# Reading a Nanobody Interface on ZapA, One Mutant at a Time

Our target is the cell division protein ZapA from *Seleniivibrio*, possibly a single domain of it. ZapA proteins help organize the FtsZ ring at which bacteria divide. Every structure and every outcome in this talk is a computer prediction, not a laboratory measurement.

Target sequence: MPVYEHKVNINGLQYPLVTDRDKEFVDRVTEMLQNRMNEIKSKINVLDTQKLAVMAALTISAQYLDLKEAAEAADAILDDLLRKSDK

The binder is a nanobody, numbered here sequentially along its chain.

Starting binder sequence: QVQLQESGGGLVQAGGSLRLSCAVSGSLSSLYLVGWYRQAPGKQREFVASINKDGSTDYRDSVKGRFTISRDNAKNTVYLQMNSLKPEDTAVYYCNALSGPIVLRISGDYYWGQGTQVTVSS

Predicted structure:
Amino acid sequence: MPVYEHKVNINGLQYPLVTDRDKEFVDRVTEMLQNRMNEIKSKINVLDTQKLAVMAALTISAQYLDLKEAAEAADAILDDLLRKSDK
Amino acid sequence: QVQLQESGGGLVQAGGSLRLSCAVSGSLSSLYLVGWYRQAPGKQREFVASINKDGSTDYRDSVKGRFTISRDNAKNTVYLQMNSLKPEDTAVYYCNALSGPIVLRISGDYYWGQGTQVTVSS
């Protein structure tokens, strides 16, 4: 896929994004980030957009590590099952 | 900070072959996507081929079967093998790179090389 520019609004500011992914993917990523930022704002009095973005990034990073660990555990179980079936 | 340097362009007869190289300063293995674009005089820059971090490739329809993109992480180089060249392939060929799946455009474009001229004579 060729690289395209997409202009998106995140927390009231416009960002020119460049990606080879389609608009649907960019919209989903943008929405996910905005929703996390909105959730943090509803729980904690954070007025600084930079701090809000860092907190959202930390949460998403933790969720990524949890998902990665879960995927690795599932792969190990599958590999074990396949090794047993080869007997 | 990534710099890209293209090489391997030149003059070739129709039906001939050329291999372009895109040398990456830094770690090629850390780049999400490397691609080739081309621009003929008076035309807009157009996509030619790309290769991502996992080795998946994509091509413009008019070059499928004739061009092959590849990468050598040990040499920090991306190649474009161009076979069965046509006069319509005449252009300046540019290498570009994305460091991640989505990046901010800060200075207009992300990482671009300076280009290498390919001229295919009839």
């Amino acid at each position: 896929m060729p690289v395209y520019e997409h202009k998106v609004n995140i927390n009231g500011l416009q960002y020119p994004l460049v990606t080879d992914r389609d608009k649907e993917f960019v919209d989903r990523v943008t929405e996910m980030l905005q929703n996390r930022m909105n959730e943090i704002k509803s729980k904690i009095n954070v007025l600084d957009t930079q701090k809000l973005a860092v907190m959202a990034a930390l949460t998403i990073s933790a969720q990524y590590l949890d998902l990665k660990e879960a995927a690795e555990a599932a792969d190990a179980i599958l590999d074990d099952l396949l090794r047993k079936s080869d007997k | 900070q990534v710099q890209l340097q293209e090489s391997g362009g030149g003059l070739v007869q129709a039906g001939g072959s050329l291999r372009l190289s895109c040398a990456v300063s830094g770690s090629l293995s850390s780049l999400y996507l490397v691609g080739w674009y081309r621009q003929a005089p008076g035309k807009q820059r157009e996509f030619v081929a790309s290769i991502n971090k996992d080795g998946s490739t994509d091509y413009r329809d008019s070059v499928k079967g004739r061009f092959t993109i590849s990468r050598d992480n040990a040499k920090n180089t991306v190649y474009l093998q161009m076979n069965s060249l046509k006069p319509e392939d005449t252009a300046v060929y540019y290498c570009n790179a994305l460091s991640g799946p989505i990046v901010l455009r800060i200075s207009g474009d992300y990482y671009w090389g300076q280009g290498t001229q390919v001229t295919v004579s009839s």

The site on ZapA has three parts. At one end are the loop residues M1, P2 and V3. Through the middle runs a strand, Y15 to T19, with E5 on a strand beside it and helix residues F25 and V29 close by. At the other end is a charged loop pair, D20 and R21.

In the starting model, the binder's CDR3 lies along the middle. V103 and R105 pair backbone to backbone with the target's V18 and P16, and R105 also forms a salt bridge with E5. I102 reaches L17, F25 and V29. From CDR1, Y32 and L33 meet D20. Framework residues Y37 and F47, with D58 of CDR2, cover the M1 to V3 end. This design is our first parent.

## Y32L + L98F + L104Y

Y32 in CDR1 hydrogen-bonds to the target's D20 and packs against it. In CDR3, L98 packs on V3 and T19, and L104 on Y15 and P16. The mutant trades one aromatic for an aliphatic and two aliphatics for aromatics.

It is predicted to bind far worse, so the parent stays. The model gives no trustworthy placement for the new side chains. One likely factor is that leucine at 32 cannot hydrogen-bond to D20 through its side chain.

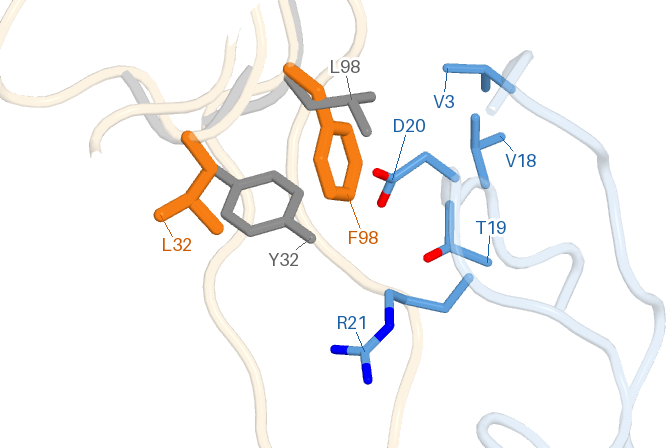
Close-up of Y32L and L98F laid onto the parent's pose, with the old side chains gray, the new ones orange, and target residues V3, V18, T19, D20 and R21 blue. The close-ups each come from a single predicted structure, whose polar contacts are dashed; the text goes by what most predictions agree on, which may be fewer bonds.

## T57I + R105K + D109E

T57 in CDR2 and D109 in CDR3 have no steady contact with the target. R105 does much more: it packs on E5, P16 and V18, bridges to E5, and pairs with P16 through its backbone.

This mutant comes out level with the parent, which we keep. K105 retains every one of R105's contacts, probably because lysine carries the same positive charge. Elsewhere, L98 now also packs on V18 and I102 on T19, with no visible benefit in the prediction.

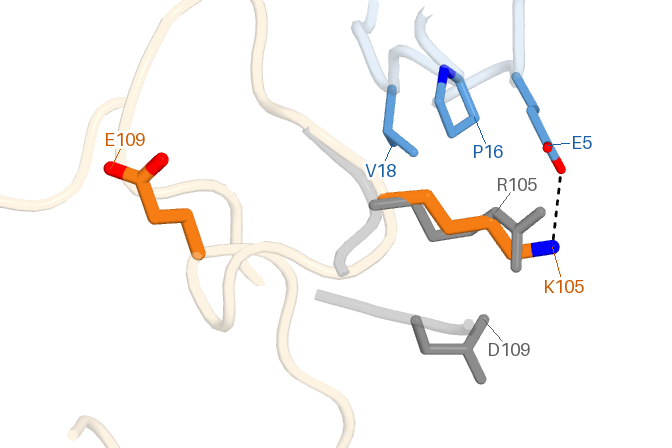
Close-up of R105K and D109E, with target residues E5, P16 and V18.

## Y32H + D58V + Y110L

Here Y32 changes again, alongside two new positions. The side chain of D58 in CDR2 hydrogen-bonds to the backbone of M1, and Y110 in CDR3 packs on V3 and V18.

The mutant scores below the parent, plainly though not drastically, and is set aside. Its contacts can't be read with confidence. Valine's side chain cannot make the hydrogen bond that D58 made, which may be part of the cost.

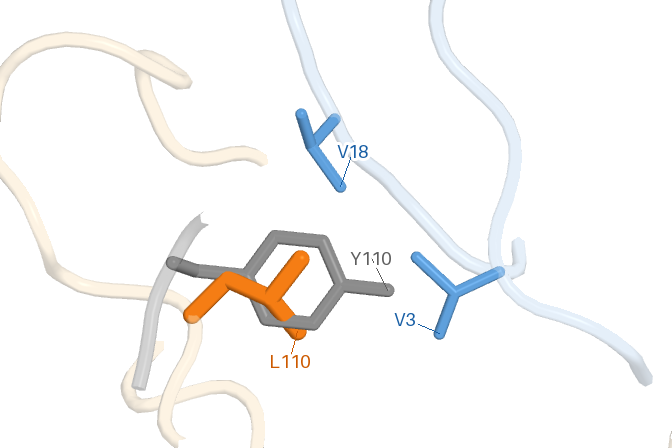
Close-up of Y110L, with target residues V3 and V18.

## L104Y + R105L + Y110H

All three mutations sit in CDR3. L104 touches Y15 and P16, R105 holds E5, and Y110 covers V3 and V18.

The prediction puts this mutant far behind, and the parent is unchanged. No reliable new contacts emerge. Leucine at 105 has no charge to offer E5, so losing that salt bridge is a reasonable suspect, though the other two mutations may contribute.

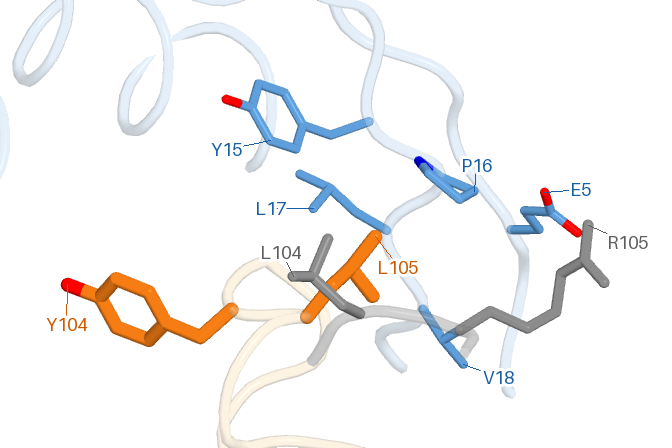
Close-up of L104Y and R105L laid onto the parent's pose, with target residues E5, Y15, P16, L17 and V18.

## S50F + P101Y + R105K

S50 in CDR2 only grazes M1. P101 in CDR3 hydrogen-bonds to T19 through its backbone, and R105 makes its usual contacts around E5.

This is a much poorer predicted binder, and the parent holds its place. The model is unsure how the complex sits. K105 was tolerated earlier, so attention shifts to the other two mutations: each puts a bulky aromatic where a smaller residue stood, and the surface may not have room.

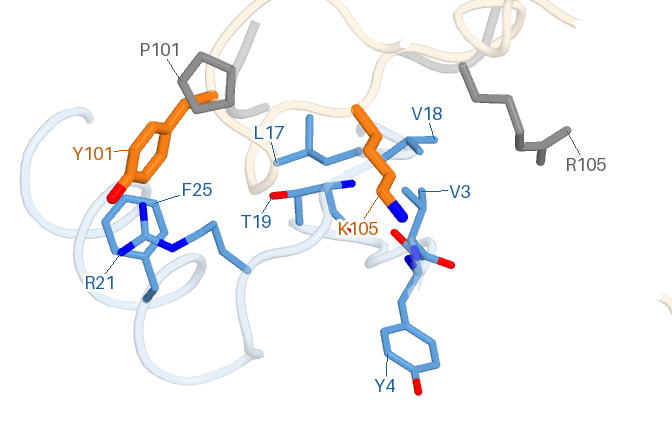
Close-up of P101Y and R105K laid onto the parent's pose, with target residues V3, Y4, L17, V18, T19, R21 and F25.

## Y32T + L98Y + L104I

Y32 meets D20, L98 packs on V3 and T19, and L104 lies against Y15 and P16. Threonine keeps a hydroxyl at 32 but loses the ring, while isoleucine at 104 only reshapes a greasy side chain.

The mutant is predicted to destabilize the complex severely, and the parent goes forward as it was. Its pose is too uncertain to show new contacts. Threonine is much smaller than tyrosine and may no longer cover D20.

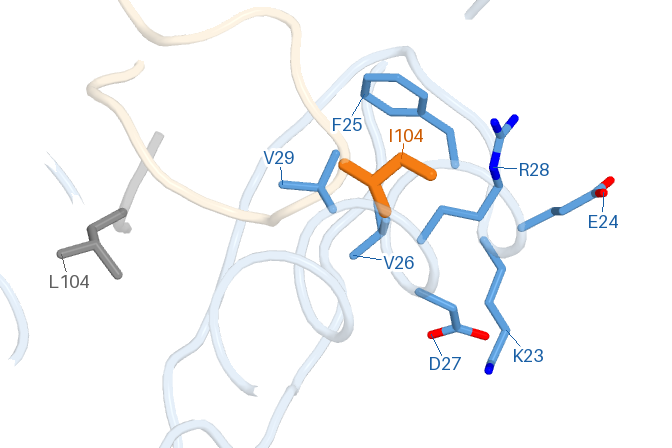
Close-up of L104I laid onto the parent's pose, with target residues K23, E24, F25, V26, D27, R28 and V29.

## V103Y + L104Y + R105K

These three neighbors run along the target strand. V103 pairs with V18 through its backbone and packs on it, L104 touches Y15 and P16, and R105 reaches E5.

Compared with the parent, this mutant comes out far behind and is dropped. The new contacts cannot be trusted. Two adjacent tyrosines add considerable bulk where the chains run close together, and crowding is a plausible reason.

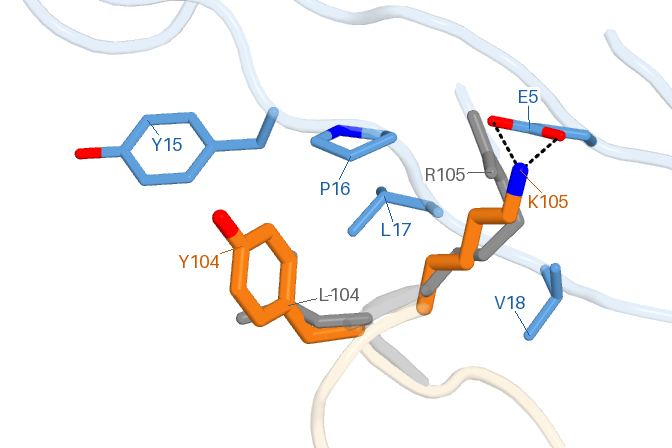
Close-up of L104Y and R105K, with target residues E5, Y15, P16, L17 and V18.

## S50Y + L104V + Y110F

S50 grazes M1, L104 packs on Y15 and P16, and Y110 packs on V3 and V18. Phenylalanine at 110 keeps the ring and sheds the hydroxyl.

Again the predicted binding is far worse, and the parent survives. The modelled interface is not dependable enough to describe. Valine is smaller than leucine and may fill less of the space beside Y15 and P16, but the three mutations can't be separated.

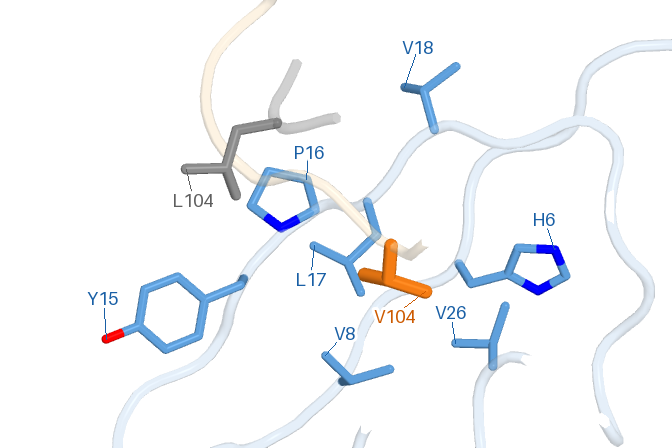
Close-up of L104V laid onto the parent's pose, with target residues H6, V8, Y15, P16, L17, V18 and V26.

## Y32F + L33Y + D58E

Y32 and its neighbor L33 both pack on D20, and D58 hydrogen-bonds to the backbone of M1. On paper these are gentle swaps: an aromatic for an aromatic, an acid for an acid.

The mutant nonetheless scores far below the parent, which remains. Nothing certain can be said about its new contacts. Phenylalanine lacks the hydroxyl, so its side chain cannot hydrogen-bond to D20, and that may account for some of the loss.

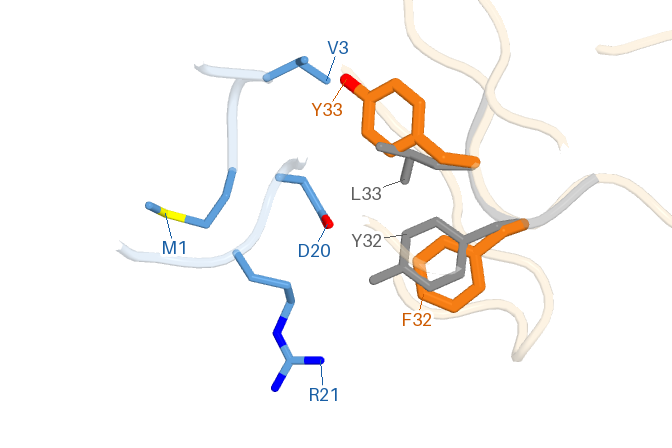
Close-up of Y32F and L33Y laid onto the parent's pose, with target residues M1, V3, D20 and R21.

## S50T + L98F + V103L

S50 brushes M1, L98 packs on V3 and T19, and V103 packs on V18 while pairing with its backbone. All three replacements are modest in size and none brings a charge.

The outcome is a large drop in predicted binding, with no change of parent. The model does not settle on a clear interface, and the contacts don't explain why such mild mutations cost so much.

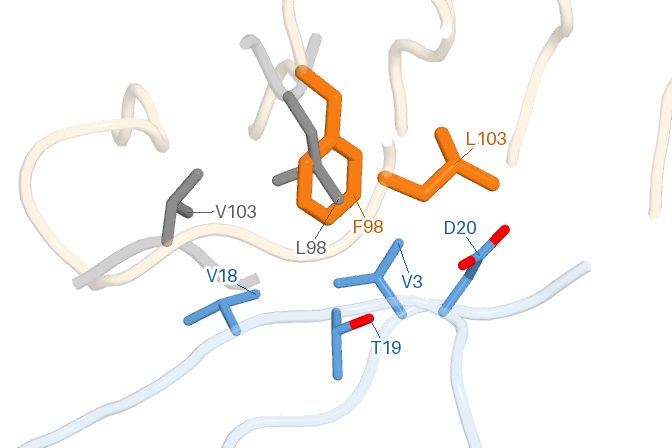
Close-up of L98F and V103L, with target residues V3, V18, T19 and D20.

## L104I + R105K + I106D

L104 packs on Y15 and P16, and R105 holds E5, P16 and V18. I106, next along CDR3, has no steady contact with the target, and here it exchanges a greasy side chain for an acidic one.

This mutant is predicted to bind far better and becomes the parent, carrying I104, K105 and D106. K105 keeps all of R105's contacts, I104 packs on Y15 alone, and D106 still touches nothing steadily. The contacts therefore don't explain the gain. R105K brought no gain in its earlier trio, which hints at the other two mutations without proving it.

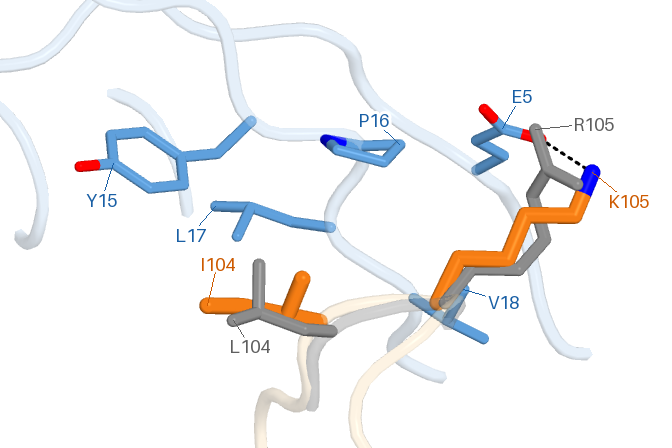
Close-up of L104I and R105K, with target residues E5, Y15, P16, L17 and V18.

## L33V + L98F + P101D

L33 packs on D20, L98 on V3 and T19, and P101 gives its backbone hydrogen bond to T19.

The mutant falls far behind in the prediction, so the new parent stands. F98 keeps the contacts of L98. D101 keeps the backbone bond and gains a salt bridge with R21, but its negative charge also lies close to D20. V33 loses D20, and so does the unmutated Y32. Repulsion between D101 and D20 may help explain that loss.

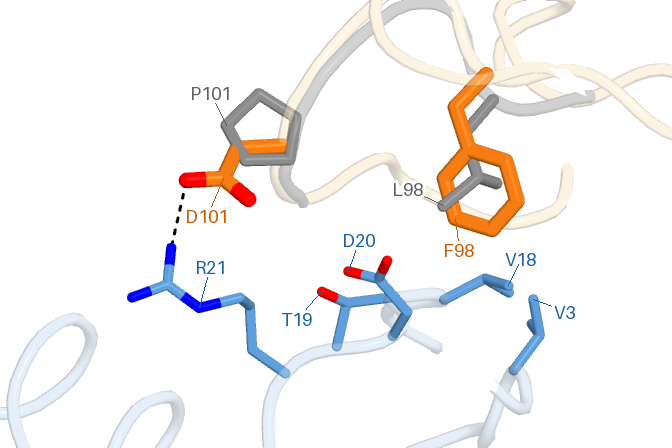
Close-up of L98F and P101D, with target residues V3, V18, T19, D20 and R21.

## N52R + K105R + D109E

N52 in CDR2 has no steady target contact, and neither does D109. K105 packs on E5, P16 and V18 and bridges to E5; this mutation restores the original arginine.

The mutant comes out ahead, a plain improvement, and is the next parent. It now carries R52, I104, R105, D106 and E109. R105 repeats K105's contacts and E109 touches nothing steadily, while R52 forms a new salt bridge with D20. That pairing of opposite charges is the likeliest source of the gain, though N52R was not tested alone.

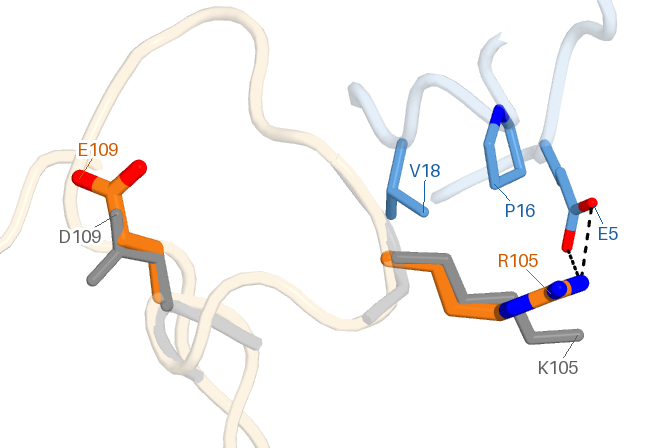
Close-up of K105R and D109E, with target residues E5, P16 and V18.

## Y32P + D58I + L98V

In this parent Y32 still bonds to D20, D58 still bonds to the backbone of M1, and L98 packs on V3, V18 and T19.

Predicted binding falls sharply, and the parent is retained. P32 and I58 make no steady contact, and V98 merely skims V3 and V18. Y37 loses its bond to V3, F47 its packing on M1, and Y110 its packing on V3; L33 gains V3. Neither proline nor isoleucine has a side chain that can hydrogen-bond, which fits the two lost bonds.

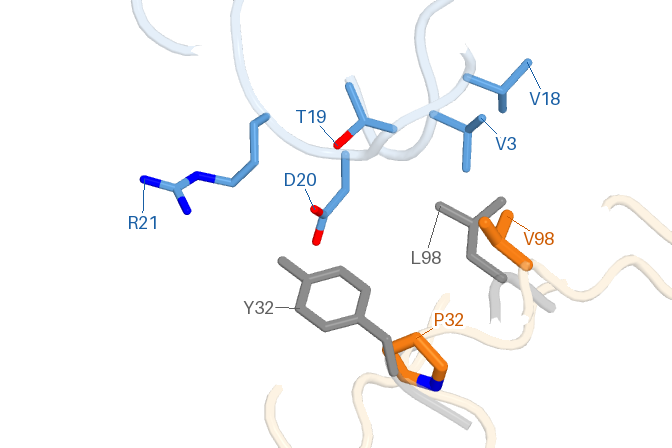
Close-up of Y32P and L98V, with target residues V3, V18, T19, D20 and R21.

## Y32R + S50R + D58R

Three arginines enter at once: at Y32, beside D20; at S50, which grazes M1; and at D58, bonded to the backbone of M1.

The result is a poorer predicted binder, by a plain margin, and the parent stays put. R32 does form a salt bridge with D20 but sits near the like charge of R21. R50 still only grazes M1, and R58 packs there without the old hydrogen bond. F47 loses M1 and L98 loses V3, while I102 gains V26. Repulsion from R21 may offset what R32 gains.

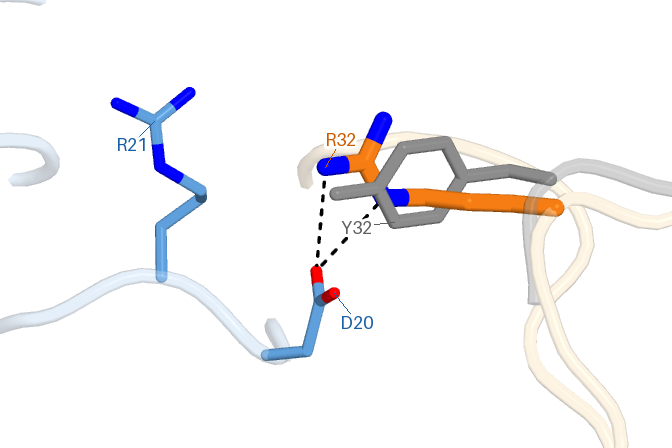
Close-up of Y32R, with target residues D20 and R21.

## R52K + V103W + R105Y

R52 bridges to D20, V103 pairs with V18 through its backbone, and R105 bridges to E5 while packing on P16 and V18.

This mutant is predicted to bind far worse, and the parent is kept. K52 preserves the D20 bridge and W103 the backbone pairing. Y105 still pairs with P16 and packs on P16 and V18, but its contact with E5 is gone. L98 also loses V3, and I104 loses P16. Tyrosine's lack of positive charge, leaving E5 unpaired, is a likely contributor.

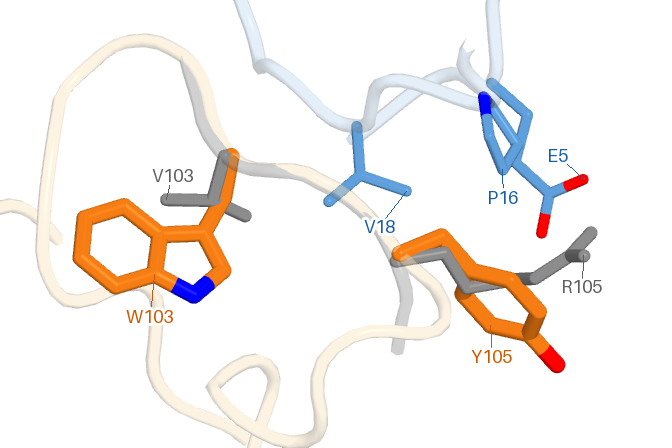
Close-up of V103W and R105Y, with target residues E5, P16 and V18.

## N96P + P101R + Y110F

N96 in CDR3 lightly touches V3, P101 bonds to T19 through its backbone, and Y110 packs on V3 and V18.

The mutant scores plainly below the parent, which we keep. F110 preserves the packing of Y110, and R101 preserves the backbone bond but brings its charge close to R21. P96 loses its light touch on V3, and L98 loses V3 too, while D58 gains packing on M1. Repulsion between R101 and R21 may be one cause.

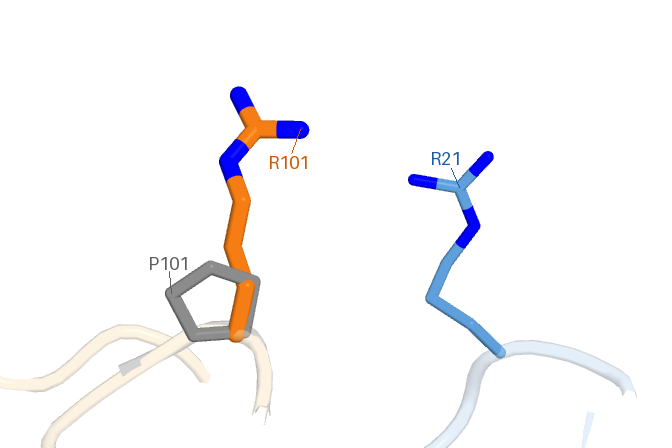
Close-up of P101R, with target residue R21.

## Y32S + N96D + R105I

Y32 holds D20, N96 lightly touches V3, and R105 bridges to E5. Two of these mutations shrink or remove a polar contact, and the third adds an acid.

The prediction places this mutant far behind, and the parent does not change. Its contacts are too uncertain to interpret. Isoleucine can pack but cannot pair with the charge of E5, which probably matters here.

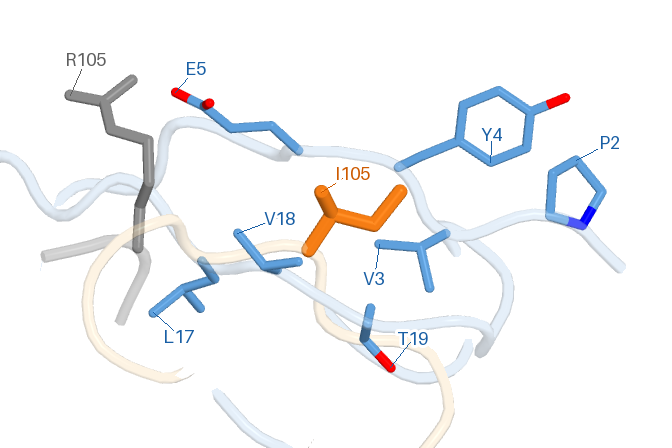
Close-up of R105I laid onto the parent's pose, with target residues P2, V3, Y4, E5, L17, V18 and T19.

## S50R + L98V + Y110F

S50 grazes M1, L98 packs on V3, V18 and T19, and Y110 covers V3 and V18.

The mutant comes out far behind the parent. R50 does gain contacts, bonding to the backbone of M1 and packing on M1 and P2, but D58 loses its own bond to M1. F110 packs as Y110 did, while V98 only skims V3. Valine is smaller than leucine, so weaker packing at 98 is a plausible part of the loss.

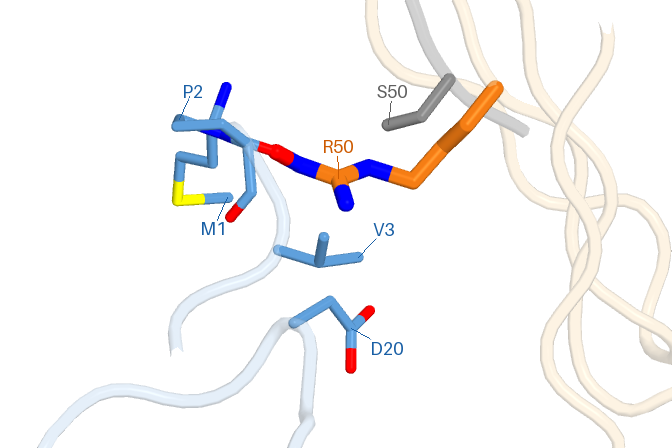
Close-up of S50R, with target residues M1, P2, V3 and D20.

## Where the parent ends up

The best predicted design is therefore the parent from N52R + K105R + D109E. It differs from the start by N52R, L104I, I106D and D109E, and is predicted to bind far better, with moderate confidence in its interface.

Final binder sequence: QVQLQESGGGLVQAGGSLRLSCAVSGSLSSLYLVGWYRQAPGKQREFVASIRKDGSTDYRDSVKGRFTISRDNAKNTVYLQMNSLKPEDTAVYYCNALSGPIVIRDSGEYYWGQGTQVTVSS

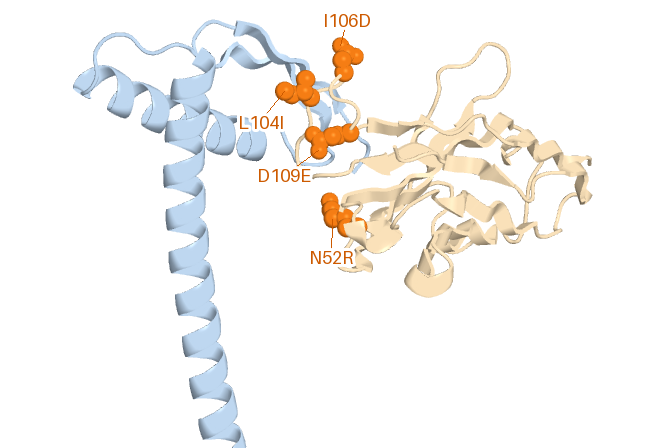
The whole final complex, with the target pale blue, the binder pale orange, and the side chains that differ from the start shown as orange spheres.

## What this target wants from a binder

The predictions favor a CDR3 that lies along the target's Y15 to T19 strand, with a positive side chain at 105 facing E5. Arginine and lysine make the same contacts there, while every mutant with leucine, tyrosine or isoleucine at 105 scores lower. At 104 a mid-sized aliphatic looks best. Isoleucine appears in the best design, though also in one poor mutant, and tyrosine appears only in poor ones.

At the D20 end, the predictions favor keeping Y32 and L33 and adding a positive charge at 52. Lysine at 52 also forms the bridge, but only in a mutant that fares badly overall. Charge near D20 and R21 needs care: an acid at 101 lies close to D20, a base there lies close to R21, and both mutants lose ground. Proline at 101 remains the safer choice.

At the M1 to V3 end, D58 is best left as aspartate, L98 as leucine and Y110 as tyrosine. Phenylalanine at 98 or 110 can keep the packing, yet no mutant carrying it improves. Larger residues at S50 are not favored either, even when arginine gains contacts.

Most of these lessons come from mutations made in threes, so they describe tendencies, not proven single effects. I102, which fills the greasy patch at L17, F25 and V29, was never varied, so its importance rests on its contacts alone. The gain that came with I104 and D106 still lacks an explanation in the contacts, and testing each alone would be a sensible next step.